# A minibinder for a PadR regulator domain

The target is a PadR N-terminal domain-containing transcription regulator from Thermotogae.

Target sequence: MRHRGGRGFRGWWLASTILLLVAEKPSHGYELAERLAEFGIEIPGIGHMGNIYRVLADLEESGFLSTEWDTTVSPPRKIYRITPQGKLYLREILRSLEDMKRRIETLEERIKRVLQEE

Starting binder, 63 residues long: LSETTVRILRFQRRMLREQLDELDAEINMTEKDSDEFEDIADAIGGLLSEKLRINSILRRDAA

Co-folded model of the target and the binder:
Amino acid sequence: MRHRGGRGFRGWWLASTILLLVAEKPSHGYELAERLAEFGIEIPGIGHMGNIYRVLADLEESGFLSTEWDTTVSPPRKIYRITPQGKLYLREILRSLEDMKRRIETLEERIKRVLQEE
Amino acid sequence: LSETTVRILRFQRRMLREQLDELDAEINMTEKDSDEFEDIADAIGGLLSEKLRINSILRRDAA
């Protein structure tokens, strides 16, 4: 777990997913909660929407997202977009996912070996 | 579902969207970690849950 500002793996997972979703399509706050539900990820955020809004603010403060106000609607909406630094962070996230996949594969192989010795 | 029920659900969904838009604008202007921020976030969560419930119903009816 390398995430700071969140709470261990769950915080890292939520922030990583939000960053990915925004990179795929610029979005505003509760729209992301809807997209998380459609993505199939357990959403601690619908019961605790504050977590989603705090993660968005943290990603913006870190320079991974930028914001602009969409004034073509009433009331205006705060739209999040990924930045070049956010894209670099997505590459780091990908590397972390690849490492986790390798560790999962190792565990799977060792379990299979034990079960085969029966 | 009847046509009347579908029209009622779509009207309710539109009203929820309007309320969510107002609360989203408000929470983006509210100090993080304040009691007010948490109250607004809870309201958004409740309205969004209802909107998703209505969407699920309307999606099944259209299928």
């Amino acid at each position: 777990m390398r995430h700071r500002g969140g709470r261990g793996f769950r915080g890292w997972w939520l922030a990583s997913t939000i960053l990915l979703l925004v990179a795929e399509k610029p979005s505003h706050g509760y729209e992301l909660a809807e997209r998380l539900a459609e993505f199939g990820i357990e959403i601690p955020g619908i019961g605790h929407m504050g977590n989603i809004y705090r993660v968005l603010a943290d990603l913006e403060e870190s320079g991974f997202l930028s914001t602009e106000w969409d004034t073509t609607v009433s009331p205006p909406r705060k739209i999040y977009r990924i930045t070049p630094q956010g894209k670099l962070y997505l590459r780091e996230i990908l590397r972390s996912l690849e490492d986790m996949k390798r560790r999962i594969e190792t565990l799977e192989e060792r379990i299979k070996r034990v079960l085969q010795e029966e | 579902l009847s046509e009347t029920t579908v029209r009622i659900l779509r009207f309710q969904r539109r009203m929820l969207r309007e309320q969510l838009d107002e609360l989203d604008a408000e929470i983006n202007m509210t100090e993080k970690d304040s009691d007010e921020f948490e109250d607004i976030a809870d309201a958004i969560g409740g309205l969004l849950s209802e909107k998703l419930r209505i969407n699920s119903i309307l999606r099944r009816d259209a299928a």

The target's site includes helical residues Y30, E34, M49, Y53 and R54, strand residues W69, R77 and K78, and loop residues H28, P75 and P76. The binder meets it with two helices and their connecting loop.

All structures and binding outcomes here are computed, and none has been measured. Each round alters the current lead, the best design so far, and is judged against it.

## The first helix and connecting loop

Round 1. Binder N28 rests against target W69 and K78. Would N to H at position 28 make the binder better?

Prediction: Probably not; it looks unchanged, and the starting design stays. The histidine also reaches target Y53 and Y80, but binder D21 loses its salt bridge to target R77, perhaps cancelling any gain.

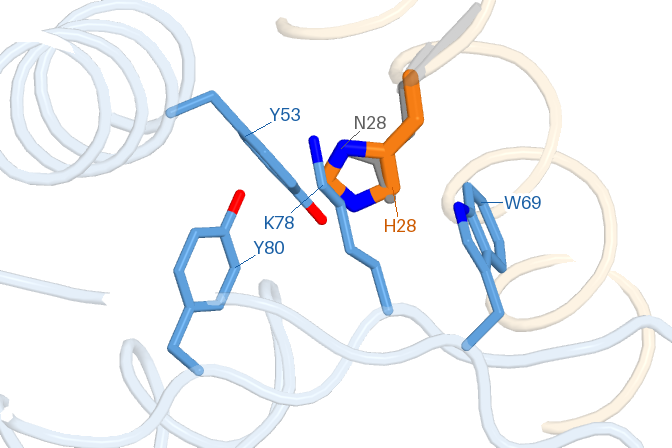
N to H at position 28, with the old side chain gray, the new one orange, and target Y53, W69, K78 and Y80 blue. In every panel, a dashed line is a polar contact in that particular model; the text follows the consensus of the predictions, so the two can differ.

Round 2. Binder I27 touches target Y53, K32 pairs with target D58 and E61, and L52 grazes target E34. Suppose I to Y at position 27, K to R at position 32 and L to N at position 52 are introduced. What happens?

Prediction: Binding probably weakens, and the changes are dropped. The variant cannot be placed reliably on the target, so its contacts offer no explanation.

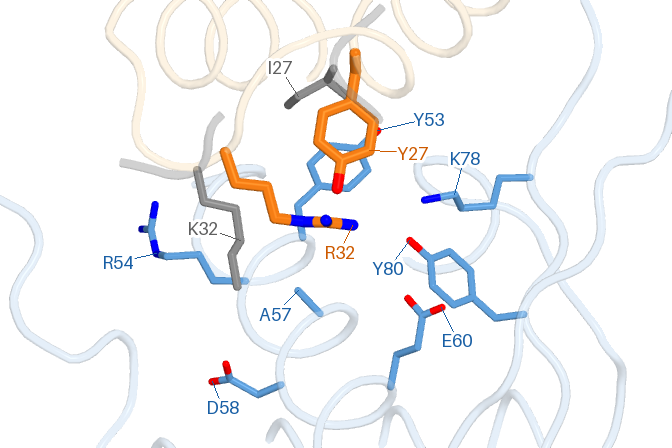
K to R at position 32 and I to Y at position 27, with target residues including Y53, R54 and D58.

Round 3. Binder D24 lies against target Y30 and Y53, hydrogen bonding to the latter. Is the binder improved by D to E at position 24?

Prediction: It appears so, and this becomes the current lead. E24 keeps those contacts and adds hydrogen bonds to target H28 and the backbone of target G29 and Y30. The extra methylene probably brings the carboxylate within reach of donors that aspartate misses.

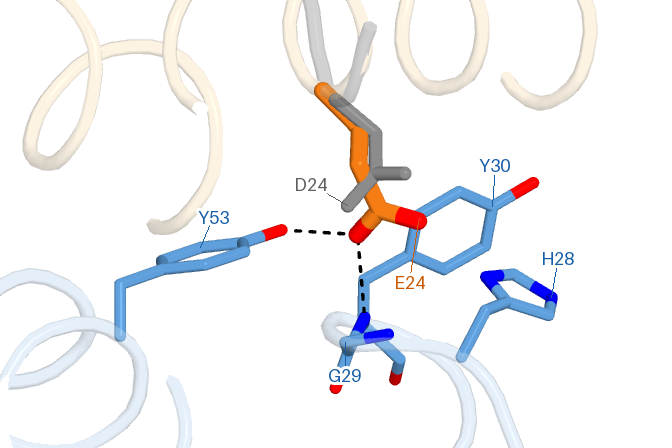
D to E at position 24, with target H28, G29, Y30 and Y53.

Round 4. Binder E24 holds that network, R17 skims target Y30 and R77, and E38 forms a salt bridge with target R54. Is predicted binding preserved with R to E at position 17, E to D at position 24 and E to G at position 38?

Prediction: No, it is reduced, and the current lead stands. D24 gives up the added hydrogen bonds, G38 loses the salt bridge, and E17 only brushes target Y30. Round 3 suggests that shortening residue 24 contributes, though the other changes may too.

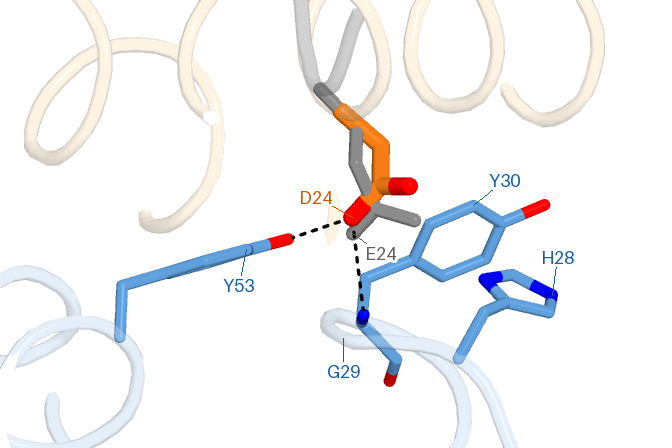
E to D at position 24, with target H28, G29, Y30 and Y53.

Round 5. In the binder's loop, K32 now touches target A57 and pairs with target E61. Would K to L at position 32 make the binder better?

Prediction: Probably, yes, and the change is kept. L32 nestles against target R54 and A57. Nonpolar contact here may be worth more than a salt bridge that competes with water.

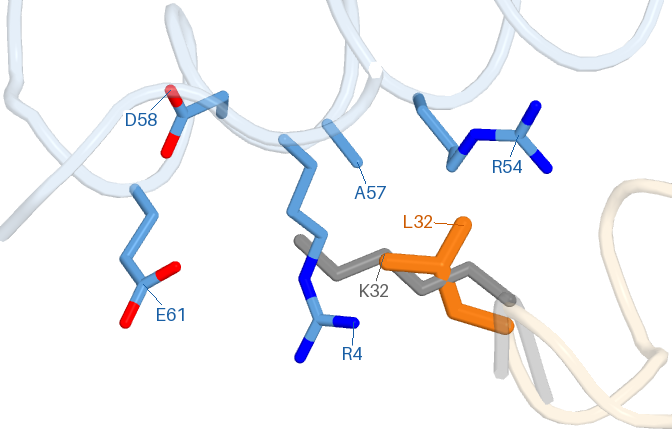
K to L at position 32, with target R54, A57, D58 and E61.

## Across both helices

Round 6. Binder D21 hydrogen bonds to target Y30, touches target P75 and pairs with target R77, while I27 meets target Y53. Suppose D to Y at position 21 and I to L at position 27 are introduced. What happens?

Prediction: Binding probably weakens greatly, and neither change is kept. L27 still meets target Y53. Y21 lies against target Y30 and R77 without the hydrogen bond or salt bridge, and binder E24 loses its bond to target H28. These polar losses are a plausible cause, although neither change is tested alone.

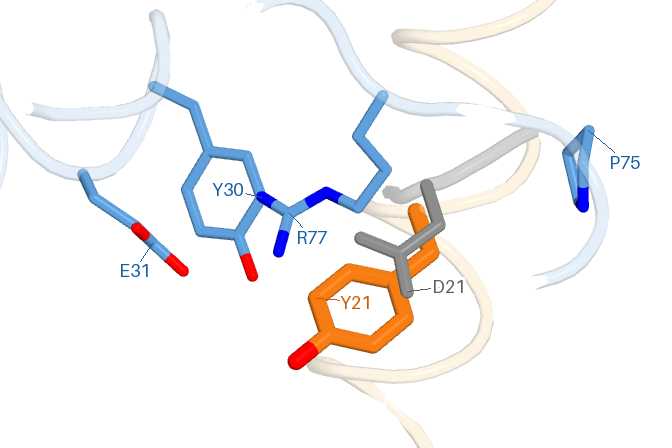
D to Y at position 21, with target Y30, E31, P75 and R77.

Round 7. On the binder's second helix, A41 sits against target M49. Is the binder improved by A to E at position 41?

Prediction: It appears not; binding worsens, so alanine stays. E41 touches target Y53 and hydrogen bonds to its backbone, but binder E24 loses its bond to target G29, and binder F37 leaves target G50. A larger, charged residue probably disturbs the surrounding fit.

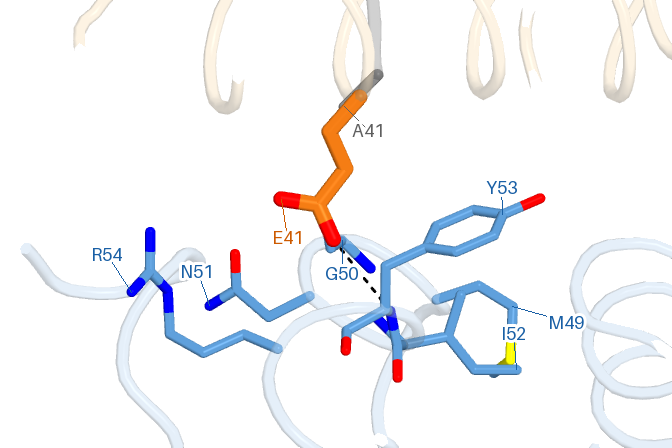
A to E at position 41, with target M49 through R54.

Round 8. Binder D42 has no lasting target contact, and K51 forms a salt bridge with target E34. Is predicted binding preserved with D to Q at position 42 and K to R at position 51?

Prediction: No, it is reduced, and both are dropped. R51 keeps the bridge and Q42 stays uninvolved. Binder L32 slips off target A57, but the contacts do not clearly explain the decline.

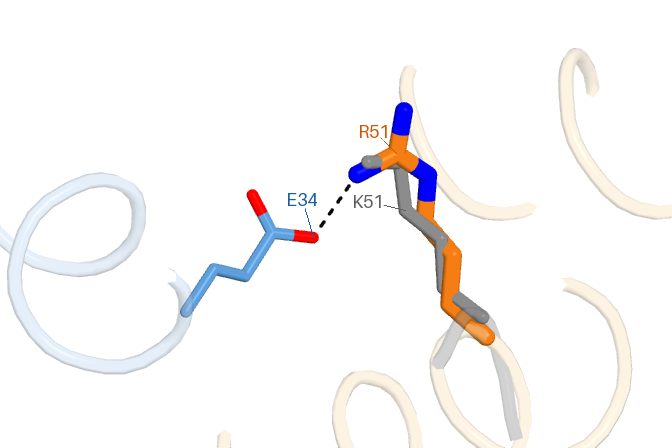
K to R at position 51, with target E34.

## Along the first helix

Round 9. Binder E22 and A25 both touch target P75. Would E to V at position 22 and A to Y at position 25 make the binder better?

Prediction: Probably, yes, and both carry forward. V22 still touches target P75, while Y25 spreads across target W69, P75 and P76. Aromatic rings suit tryptophan and proline surfaces, which may explain the gain, though the valine's share cannot be separated.

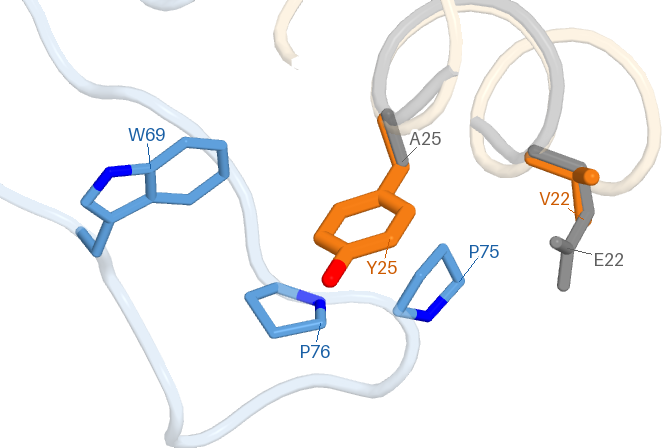
A to Y at position 25 and E to V at position 22, with target W69, P75 and P76.

Round 10. Binder L20 leans on target Y30, and the binder's loop residue D33 pairs with target R54. Suppose L to V at position 20 and D to P at position 33 are introduced. What happens?

Prediction: Binding probably weakens sharply, and the current lead stands. V20 still reaches target Y30, but P33 loses the salt bridge and binder L32 leaves target A57. Proline may distort the loop, and valine suits helices less well than leucine, so either could contribute.

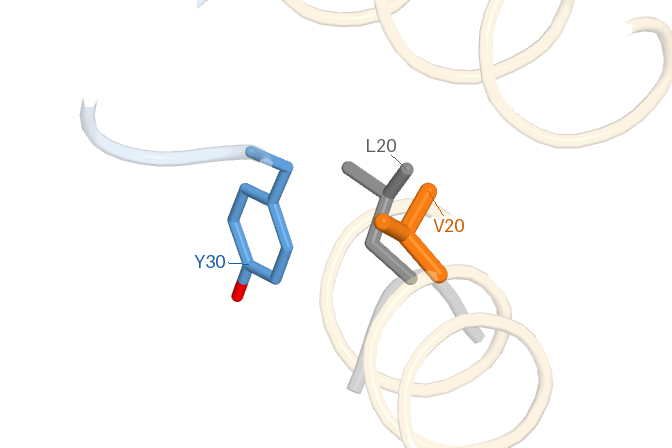
L to V at position 20, with target Y30.

Round 11. Binder L20 contacts target Y30, and N28 contacts target W69 and K78. Is predicted binding preserved with L to M at position 20 and N to H at position 28?

Prediction: Yes, it is essentially unchanged, and the pair is not adopted. M20 stays on target Y30 and the histidine adds target Y53, while binder L48 shifts from target Y30 to A33. The exchange seems roughly even.

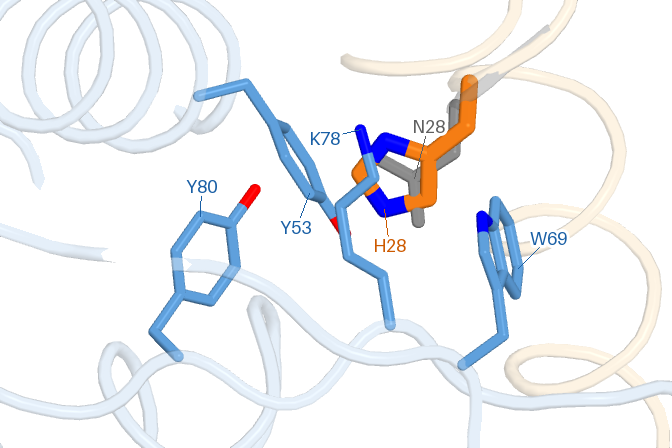
N to H at position 28, with target Y53, W69, K78 and Y80.

Round 12. Binder T5 and E26 make no consistent contact with the target. Is the binder improved by T to D at position 5 and E to R at position 26?

Prediction: It appears so, and both join the current lead. Neither new residue engages the target steadily, so contacts do not explain the gain. Helix stability or longer-range charge effects might.

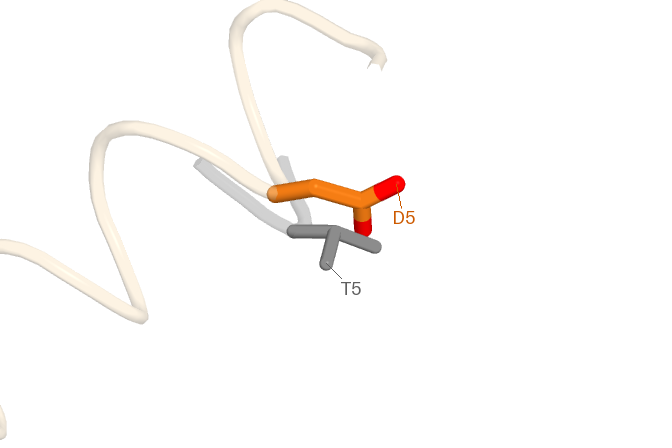
T to D at position 5, with no target residue near enough to draw.

Round 13. Binder N28 still rests against target W69 and K78. Would N to H at position 28 make this version better?

Prediction: Probably not; it looks unchanged, and asparagine stays. The histidine again adds target Y53, a contact that seems worth little by itself.

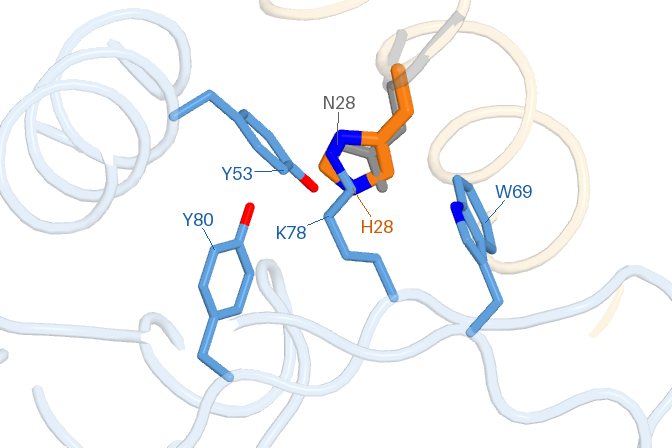
N to H at position 28, beside target Y53, W69, K78 and Y80.

Round 14. Binder M15 has no regular target partner, L20 meets target Y30, and N28 meets target W69 and K78. Suppose M to K at position 15, L to M at position 20 and N to H at position 28 are introduced. What happens?

Prediction: Binding likely improves, and all three are kept. K15 finds no steady partner, M20 stays on target Y30, and the histidine adds target Y53. Binder N55 gains a hydrogen bond to target E34, while binder L48 leaves target Y30. Round 11 hints that K15 matters, but it starts from a different lead, so the credit belongs to the combination.

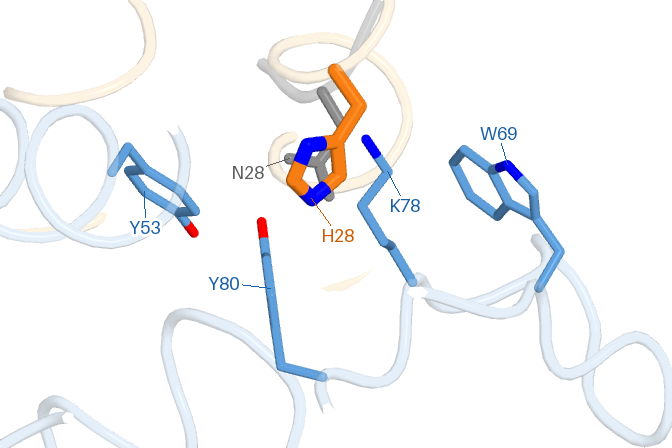
N to H at position 28, near target Y53, W69, K78 and Y80.

## Around target Y53

Round 15. Binder F37, on the second helix, covers target G50, Y53 and R54. Is the binder improved by F to Q at position 37?

Prediction: It appears not; binding worsens, and phenylalanine stays. Q37 holds none of those contacts, binder H28 leaves target Y53, and binder L32 leaves target R54 and A57. The flat ring probably fills the space over the glycine and steadies its neighbors.

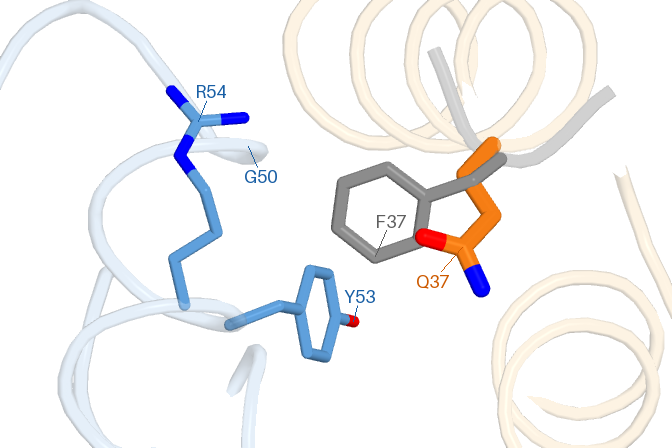
F to Q at position 37, with target G50, Y53 and R54.

Round 16. Binder E24 hydrogen bonds to target H28 and Y53 and to the backbone of target G29 and Y30. Is predicted binding preserved with E to S at position 24?

Prediction: No, it is reduced, and glutamate stays. S24 merely touches target Y30. Serine is uncharged and probably too short to join the network.

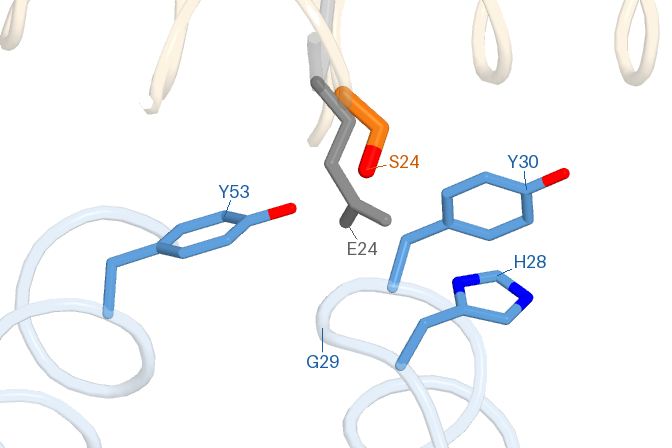
E to S at position 24, with target H28, G29, Y30 and Y53.

## The whole interface

The best design comes from round 14 and also carries the changes from rounds 3, 5, 9 and 12. It is predicted to bind far better than the start, with a confidently modelled interface.

Final sequence: LSETDVRILRFQRRKLREQMDVLEYRIHMTELDSDEFEDIADAIGGLLSEKLRINSILRRDAA

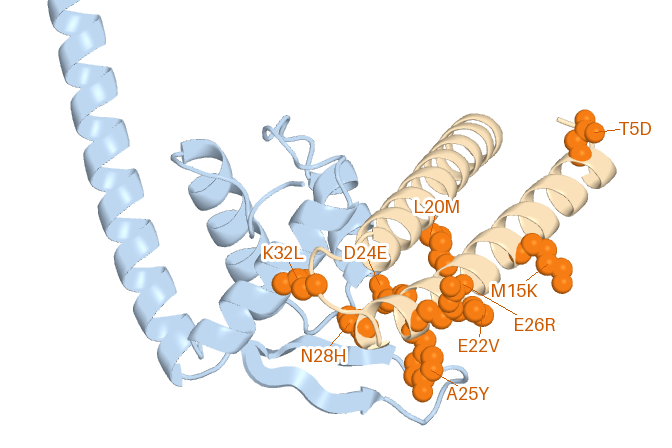
The final complex, with the target pale blue, the binder pale orange, and side chains that differ from the start as orange spheres.

What does this target want from a binder? The predictions most clearly favor glutamate at binder position 24, long enough to reach target H28 and the nearby backbone. They also favor phenylalanine at 37 and leucine at 32 against the helix bearing target Y53, and a small residue at 41 beside target M49.

Evidence from combined changes is less direct. It supports an aromatic residue at binder position 25 over target W69, P75 and P76, aspartate at 21 for target Y30 and R77, and acidic residues at 33 and 38 for target R54. Binder position 20 accepts leucine or methionine, and 28 accepts asparagine or histidine.

The predictions argue against shortening binder residue 24, replacing the ring at 37 with a polar side chain, or putting a large charged residue at 41. More tentatively, they disfavor a bulky ring at 21 and proline at 33.